The target, an aminotransferase class I/class II large domain-containing protein from Opitutae (possibly one domain of it): MGFGLADVAYRYGDPWLGDAIDYLRENRDFAFSELSRMKGLKPFSPSATYLLWIDARDLPVDSPCSFFEDAGVGLSDGKDFGTPGFLRMNLACSRELLAQALERMSSSLIDL

The starting design, a 64-residue minibinder: QFSREERMAALALPAQIALEEMRKNKGNPKAREFWSEIFKGLSKELKEYFGDSFSEFDFLWLKN

The site had two main parts. The binder's first helix lay against a largely hydrophobic surface that included target Ile21, Tyr23 and Ala92. Its C-terminal loop hydrogen-bonded to the backbone of target Gly72 and Gly74 and rested leucines against the target helix bearing Leu97 and Ala101. All structures and binding effects described here came from computation, with nothing measured in the lab. Each step made one mutation in the template, the best design up to that point.

## Step 1: Leu13 to Asp

Changing Leu13 to Asp in the first helix gave a poorer predicted binder, and the template was kept. The leucine had nestled among target Ala20, Tyr23, Leu24 and Ala92, whereas the mutant could not be placed reliably on the target. Burying a charge in that nonpolar patch was probably costly.

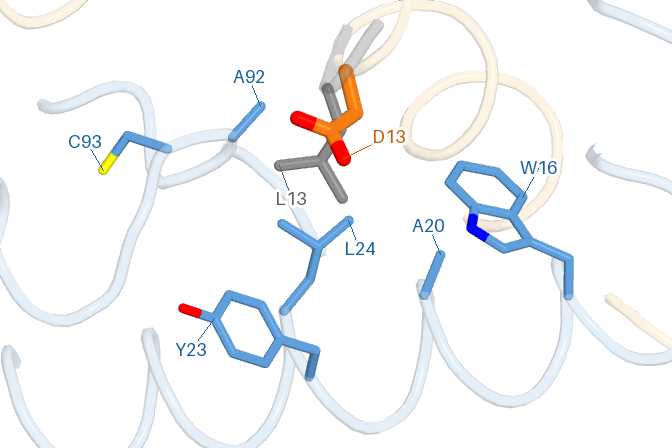
Binder Leu13 (gray) to Asp (orange), with target residues including Ala20, Tyr23, Leu24 and Ala92 in blue. Only one of the repeated predictions is pictured each time, with dashes for its possible hydrogen bonds; some don't hold up in repeat predictions, and the text doesn't count them.

## Step 2: Phe50 to Val

Phe50 to Val, in the second helix, was predicted to be neutral and was not adopted. The phenylalanine had leaned on target Tyr50, while valine only grazed it, and binder Ser53 lost its backbone hydrogen bond to target Arg88. Neither interaction seemed to contribute much.

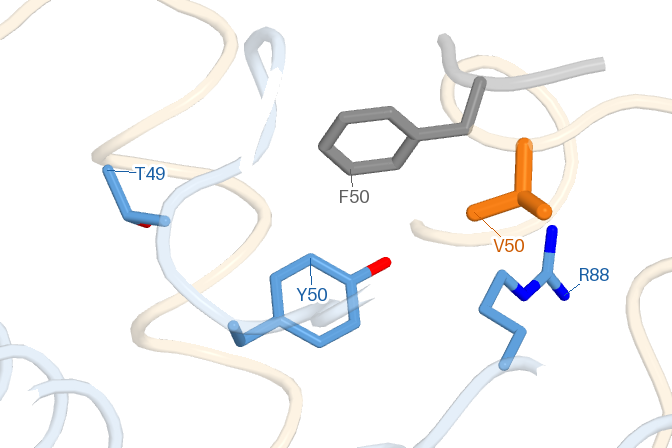
Binder Phe50 to Val, with target Thr49, Tyr50 and Arg88.

## Step 3: Phe50 to His

Phe50 to His scored level with the template, which stayed in place. Histidine kept a ring against target Tyr50 and added a hydrogen bond to it. Such a bond may gain little when both partners could bond to water instead.

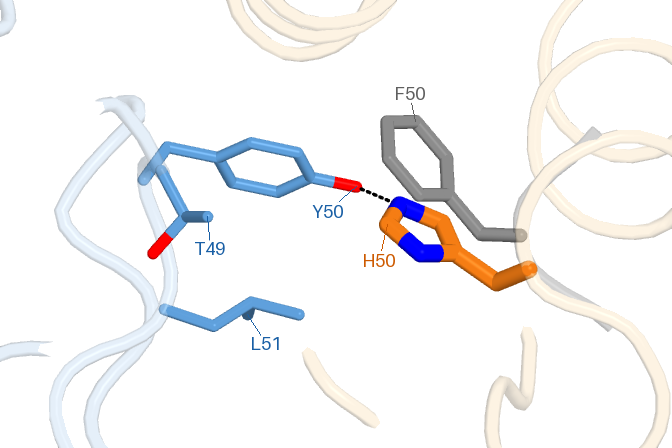
Binder Phe50 to His, beside target Thr49, Tyr50 and Leu51.

## Step 4: Phe50 to Trp

With Phe50 to Trp, the design was about as likely to bind, by the model, and phenylalanine stayed. The larger ring rested on target Tyr50, as the original had. Since small, polar and bulky replacements fared alike, this position appeared permissive.

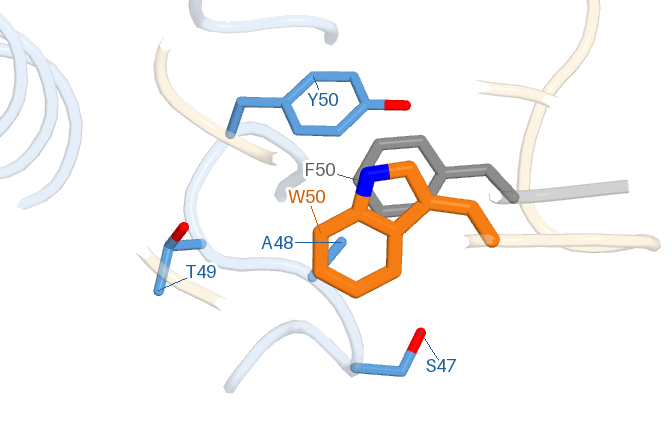
Binder Phe50 to Trp, near target Ser47, Ala48, Thr49 and Tyr50.

## Step 5: Ile38 to Lys

Ile38 to Lys, in the second helix, produced a far better predicted binder and became the template. Neither side chain made steady contact with the target, but the interface changed elsewhere. Binder Glu20 gained hydrogen bonds to the backbone and side chain of target Ser94. Binder Glu6 met target Tyr50 as binder Ala12 and Phe50 left it, and binder Leu13 lost touch with target Ala20. The lysine may have acted indirectly, favoring a different seating of the helices, although the contacts did not reveal how.

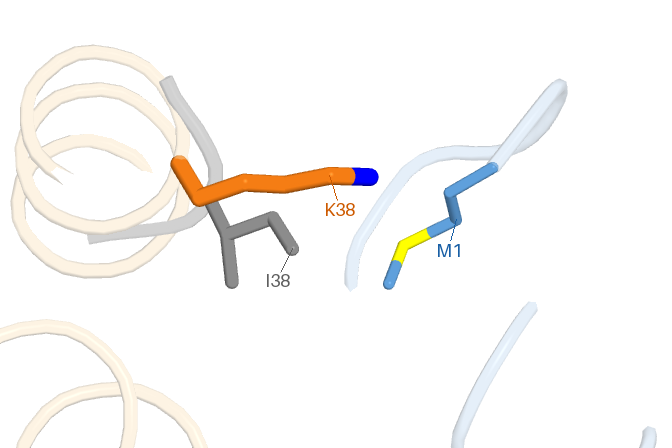
Binder Ile38 to Lys, with target Met1 and the old binder laid onto the new pose.

## Step 6: Leu62 to Asp

In the C-terminal loop, Leu62 to Asp scored below the new template and was dropped. Leucine had fitted among target Val73, Leu97, Gln100, Ala101 and Arg104. Aspartate offered only a salt bridge to that arginine, apparently too little to repay the lost hydrophobic packing.

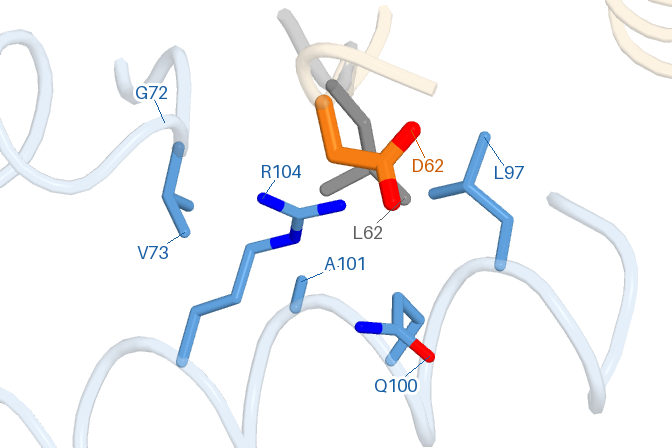
Binder Leu62 to Asp, among target Val73, Leu97, Gln100, Ala101 and Arg104.

## Step 7: Leu13 to Met

Leu13 to Met made no real difference to predicted binding, so leucine remained. In this template it touched target Tyr23, Ala92 and Cys93, and methionine exchanged the last of these for target Leu24. A flexible hydrophobic side chain of similar size seemed able to do the same job.

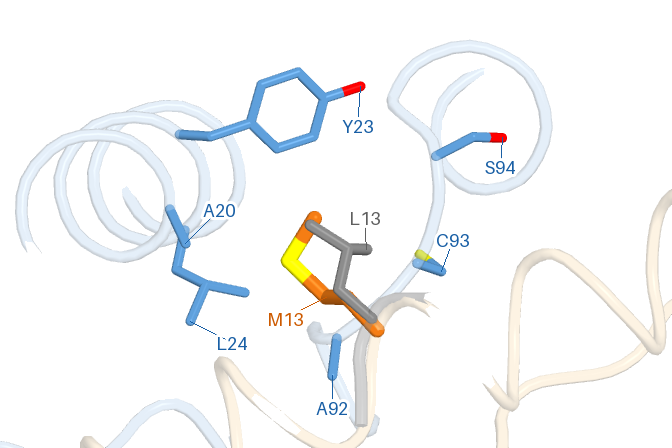
Binder Leu13 to Met, with target Tyr23, Leu24, Ala92 and Cys93.

## Step 8: Leu13 to Ala

Trimming Leu13 to Ala was predicted to be strongly deleterious, and the mutation was discarded. Alanine still reached target Ala92 but fell short of target Tyr23 and Cys93. Meanwhile, binder Phe57 gained contact with target Tyr50 and binder Glu6 lost it. Set beside methionine, this suggested that position 13 needed bulk as well as nonpolar character.

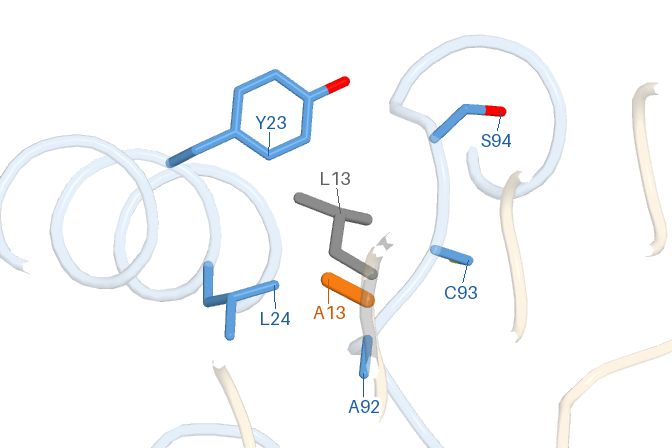
Binder Leu13 to Ala, near target Tyr23, Ala92 and Cys93.

## Step 9: Leu62 to Glu

Leu62 to Glu left the design less likely to bind, by the model, and was not kept. Longer than aspartate, glutamate lay against target Gln100 and Arg104 while forming a salt bridge with the arginine. It still gave up the leucine's contacts with target Val73, Leu97 and Ala101, so both acids pointed to the value of that nonpolar surface.

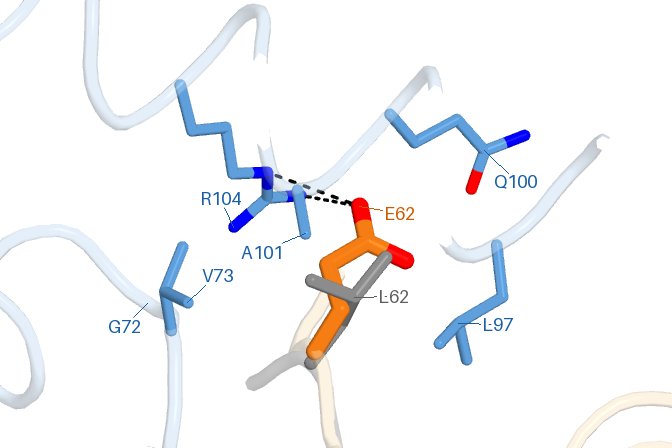
Binder Leu62 to Glu, with target Val73, Leu97, Gln100, Ala101 and Arg104.

## Step 10: Trp61 to Pro

Next door in the loop, Trp61 to Pro scored far below the template and was rejected. Proline retained contact and a backbone hydrogen bond with target Gly74, but lost the tryptophan's contact with target Glu69. Binder Leu60 also came away from target Ala101. Proline restricts the backbone and has no amide hydrogen, so it may have fitted poorly in a stretch that paired with the target's main chain.

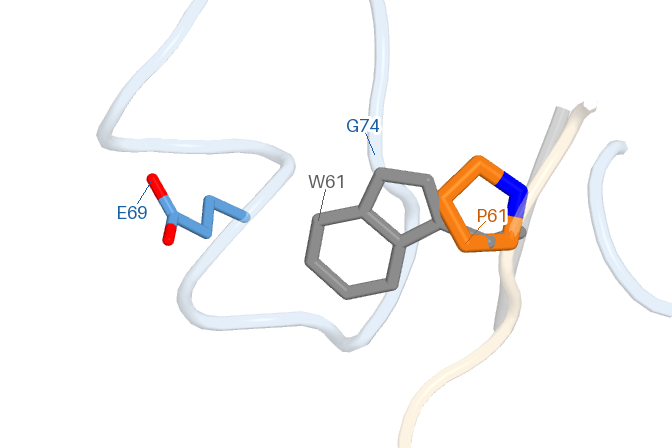
Binder Trp61 to Pro, beside target Glu69 and Gly74.

## Step 11: Glu45 to Pro

Glu45 to Pro, in the second helix, gave a much poorer predicted binder and was set aside. Glutamate had only brushed target Gly4 and Leu5, and proline made no lasting contact. More tellingly, the contact changes of step 5 were reversed, including the hydrogen bonds from binder Glu20 to target Ser94. Proline plausibly disturbed the helix and, through it, the seating of the binder.

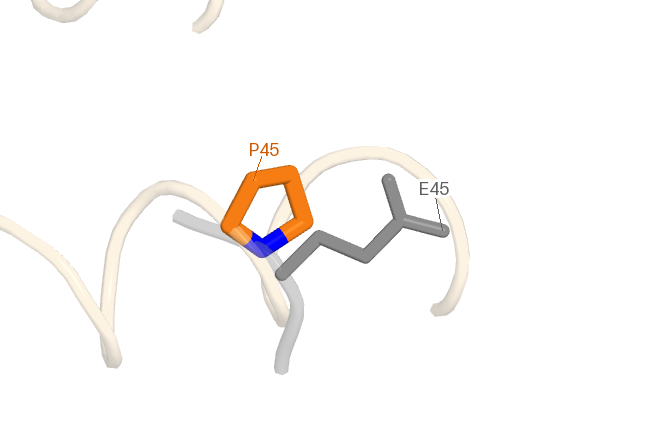
Binder Glu45 to Pro, with the old binder laid onto the new pose.

## Step 12: Glu6 to Ser

Near the start of the first helix, Glu6 to Ser was predicted to be deleterious, and glutamate stayed. It had touched target Ile21 and Tyr50, hydrogen-bonded to that tyrosine and formed a salt bridge with target Arg25. Serine kept only the isoleucine contact, presumably lacking the reach and charge for the rest.

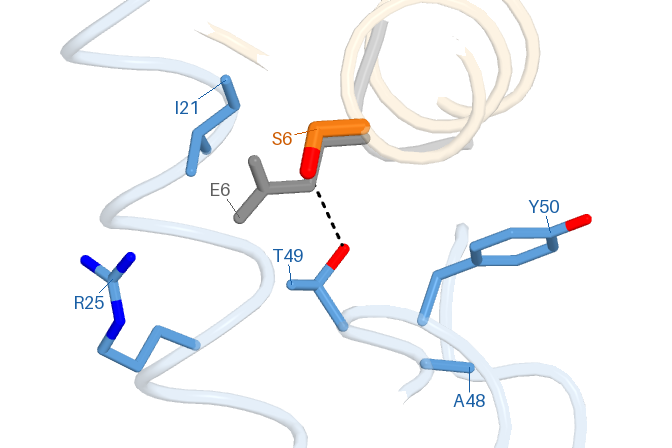
Binder Glu6 to Ser, with target Ile21, Arg25 and Tyr50.

## Step 13: Glu20 to Ser

Farther along that helix, Glu20 to Ser scored below the template and was dropped. Glutamate had hydrogen-bonded to target Ser94 and lain against target Leu97, while serine held no stable contact. The binder shifted, losing the salt bridge from its Lys24 to target Glu96 and recovering some contacts of the starting design. The long acidic side chain seemed to help hold the newer pose.

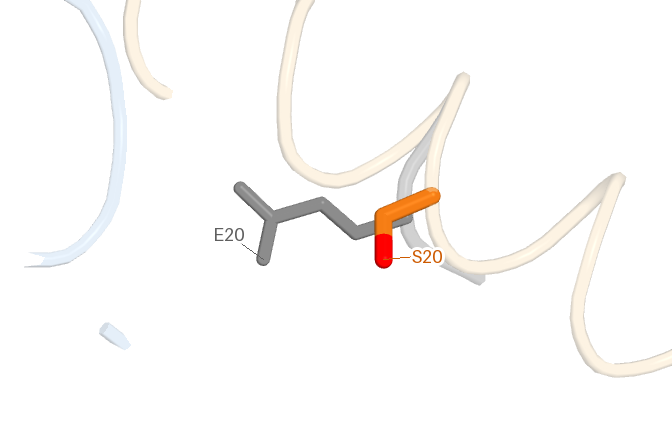
Binder Glu20 to Ser, with the old binder superimposed on the new pose.

## Step 14: Trp61 to Thr

Trp61 to Thr was predicted to be beneficial, and it joined Lys38 in the template. Threonine preserved the backbone hydrogen bond with target Gly74 but shed the tryptophan's packing against target Glu69 and Gly74. Binder Leu13 also lost contact with target Ala92. These losses did not explain the gain, though threonine, a beta-branched residue, may have suited an extended backbone. The large ring was evidently dispensable, which strengthened the backbone explanation for proline's result.

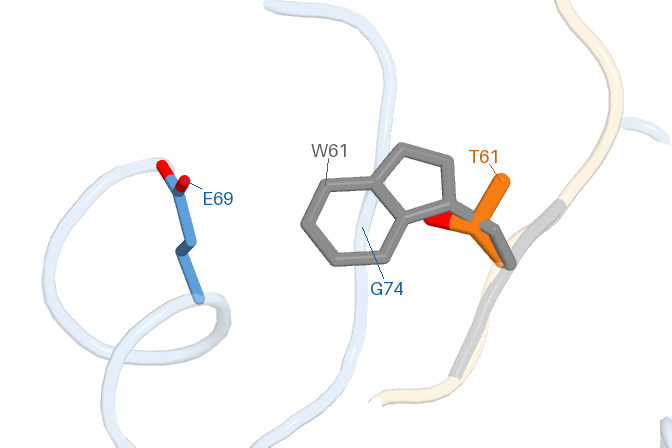
Binder Trp61 to Thr, with target Glu69 and Gly74.

## Step 15: Ala9 to Leu

Ala9 to Leu, in the binder's first helix, made binding much less likely, by the model, and was rejected. Alanine had touched target Tyr50, and leucine reached target Leu24 as well. Binder Ala10 and Leu13 gained contacts too, but binder Glu6 lost its salt bridge to target Arg25, and binder Phe57 left target Asn90 and Ala92. The extra bulk may have crowded out more useful interactions.

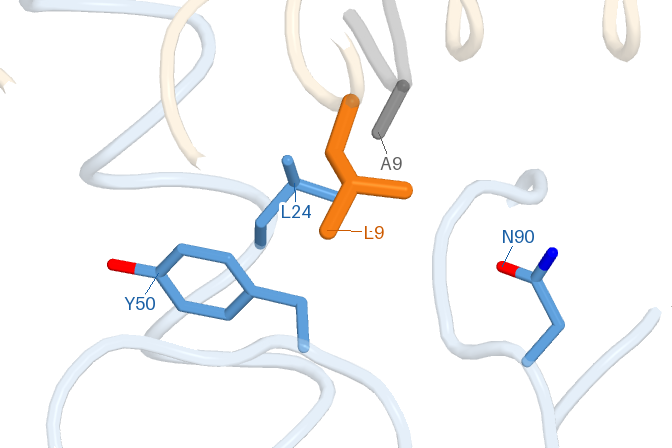
Binder Ala9 to Leu, near target Leu24, Tyr50 and Asn90.

## Step 16: Leu13 to Pro

Leu13 to Pro yielded a far poorer predicted binder, leaving the template unchanged. Leucine had rested on target Tyr23 and Cys93, and with proline no dependable binding arrangement emerged. The mutation probably both removed hydrophobic bulk and distorted the first helix, directly ahead of binder Pro14.

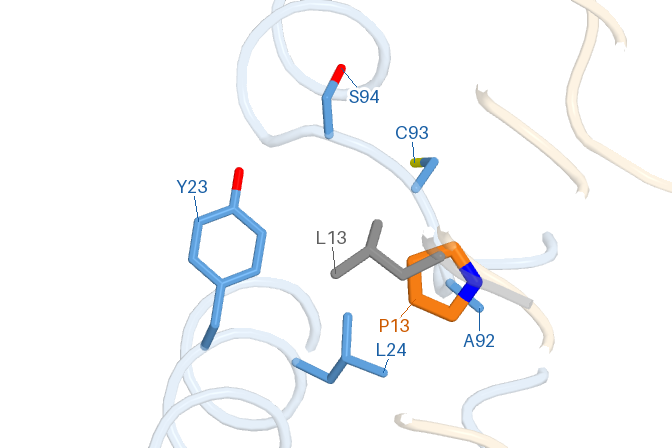
Binder Leu13 to Pro, with target Tyr23, Leu24, Ala92 and Cys93.

## Step 17: Asp58 to Gln

In the C-terminal loop, Asp58 to Gln scored about the same as the template and was not carried forward. Glutamine lost the salt bridge to target Arg88 but kept the hydrogen bond to target Ser76 and the backbone hydrogen bond to target Asn90. The charge appeared optional, although new contacts elsewhere, such as binder Leu46 and Tyr49 with target Leu5, may have compensated.

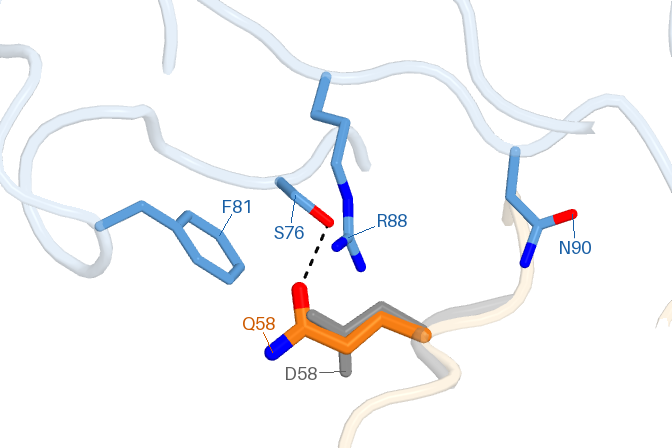
Binder Asp58 to Gln, among target Ser76, Phe81, Arg88 and Asn90.

## Step 18: Ala9 to Met

Mutating binder Ala9 to Met was predicted to be deleterious, so alanine was retained. Methionine touched target Tyr50, just as alanine had. Binder Leu13 and Leu60 gained contacts, yet binder Phe57 again parted from target Ala92. That both larger residues caused this loss suggested there was little room to spare.

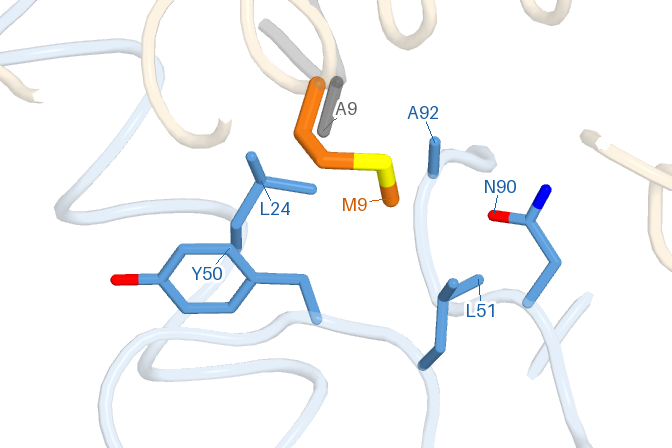
Binder Ala9 to Met, with target Leu24, Tyr50, Asn90 and Ala92.

## Step 19: Glu45 to Phe

Glu45 to Phe was predicted to be neutral, and the template stood. By now the glutamate touched target Met1 and Ala6 and hydrogen-bonded to the backbone of target Gly2. Phenylalanine kept none of this, while binder Ala10, Leu13 and Leu60 picked up contacts elsewhere. The glutamate thus seemed replaceable, consistent with proline having acted through the helix backbone.

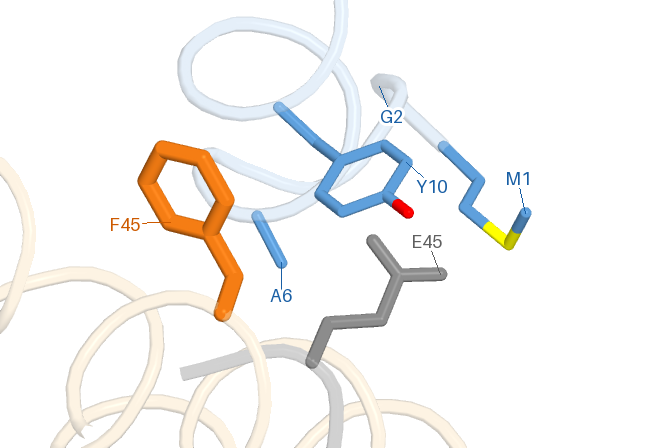
Binder Glu45 to Phe, near target Met1, Gly2, Ala6 and Tyr10.

## The final design

The best design combined Ile38 to Lys with Trp61 to Thr. It was a far better predicted binder than the start, with a confidently modelled interface.

Its sequence: QFSREERMAALALPAQIALEEMRKNKGNPKAREFWSEKFKGLSKELKEYFGDSFSEFDFLTLKN

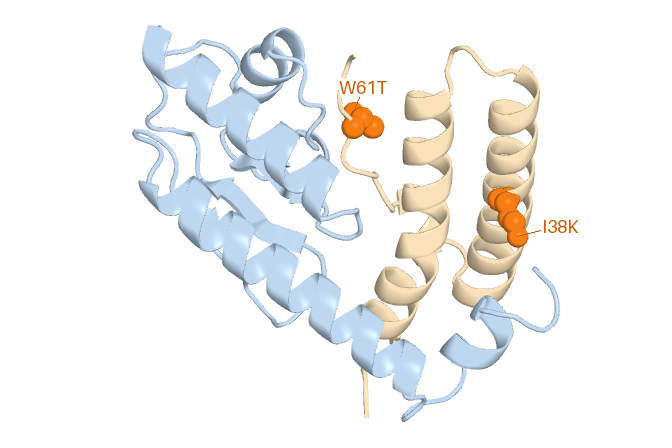
The final complex, with the target in pale blue, the binder in pale orange, and binder Lys38 and Thr61 as orange spheres.

## What this target wants

The predictions favored sizable hydrophobic side chains at two binder positions: leucine or methionine at 13, against target Tyr23, and leucine at 62, against target Val73, Leu97 and Ala101. They also favored glutamates at binder positions 6 and 20, long enough to reach target Arg25 and Ser94 respectively, and a small alanine at position 9. In the loop that paired with target Gly72 and Gly74, threonine was preferred at 61. Lysine at 38 brought the larger predicted gain without steadily touching the target, a reason to look beyond the interface. Binder positions 50 and 58 tolerated the replacements tried, and 45 accepted phenylalanine.

The predictions argued against acids at the hydrophobic anchors, even with a salt bridge on offer, and against shortening residues 6, 13 or 20, enlarging residue 9, or placing proline at 13, 45 or 61.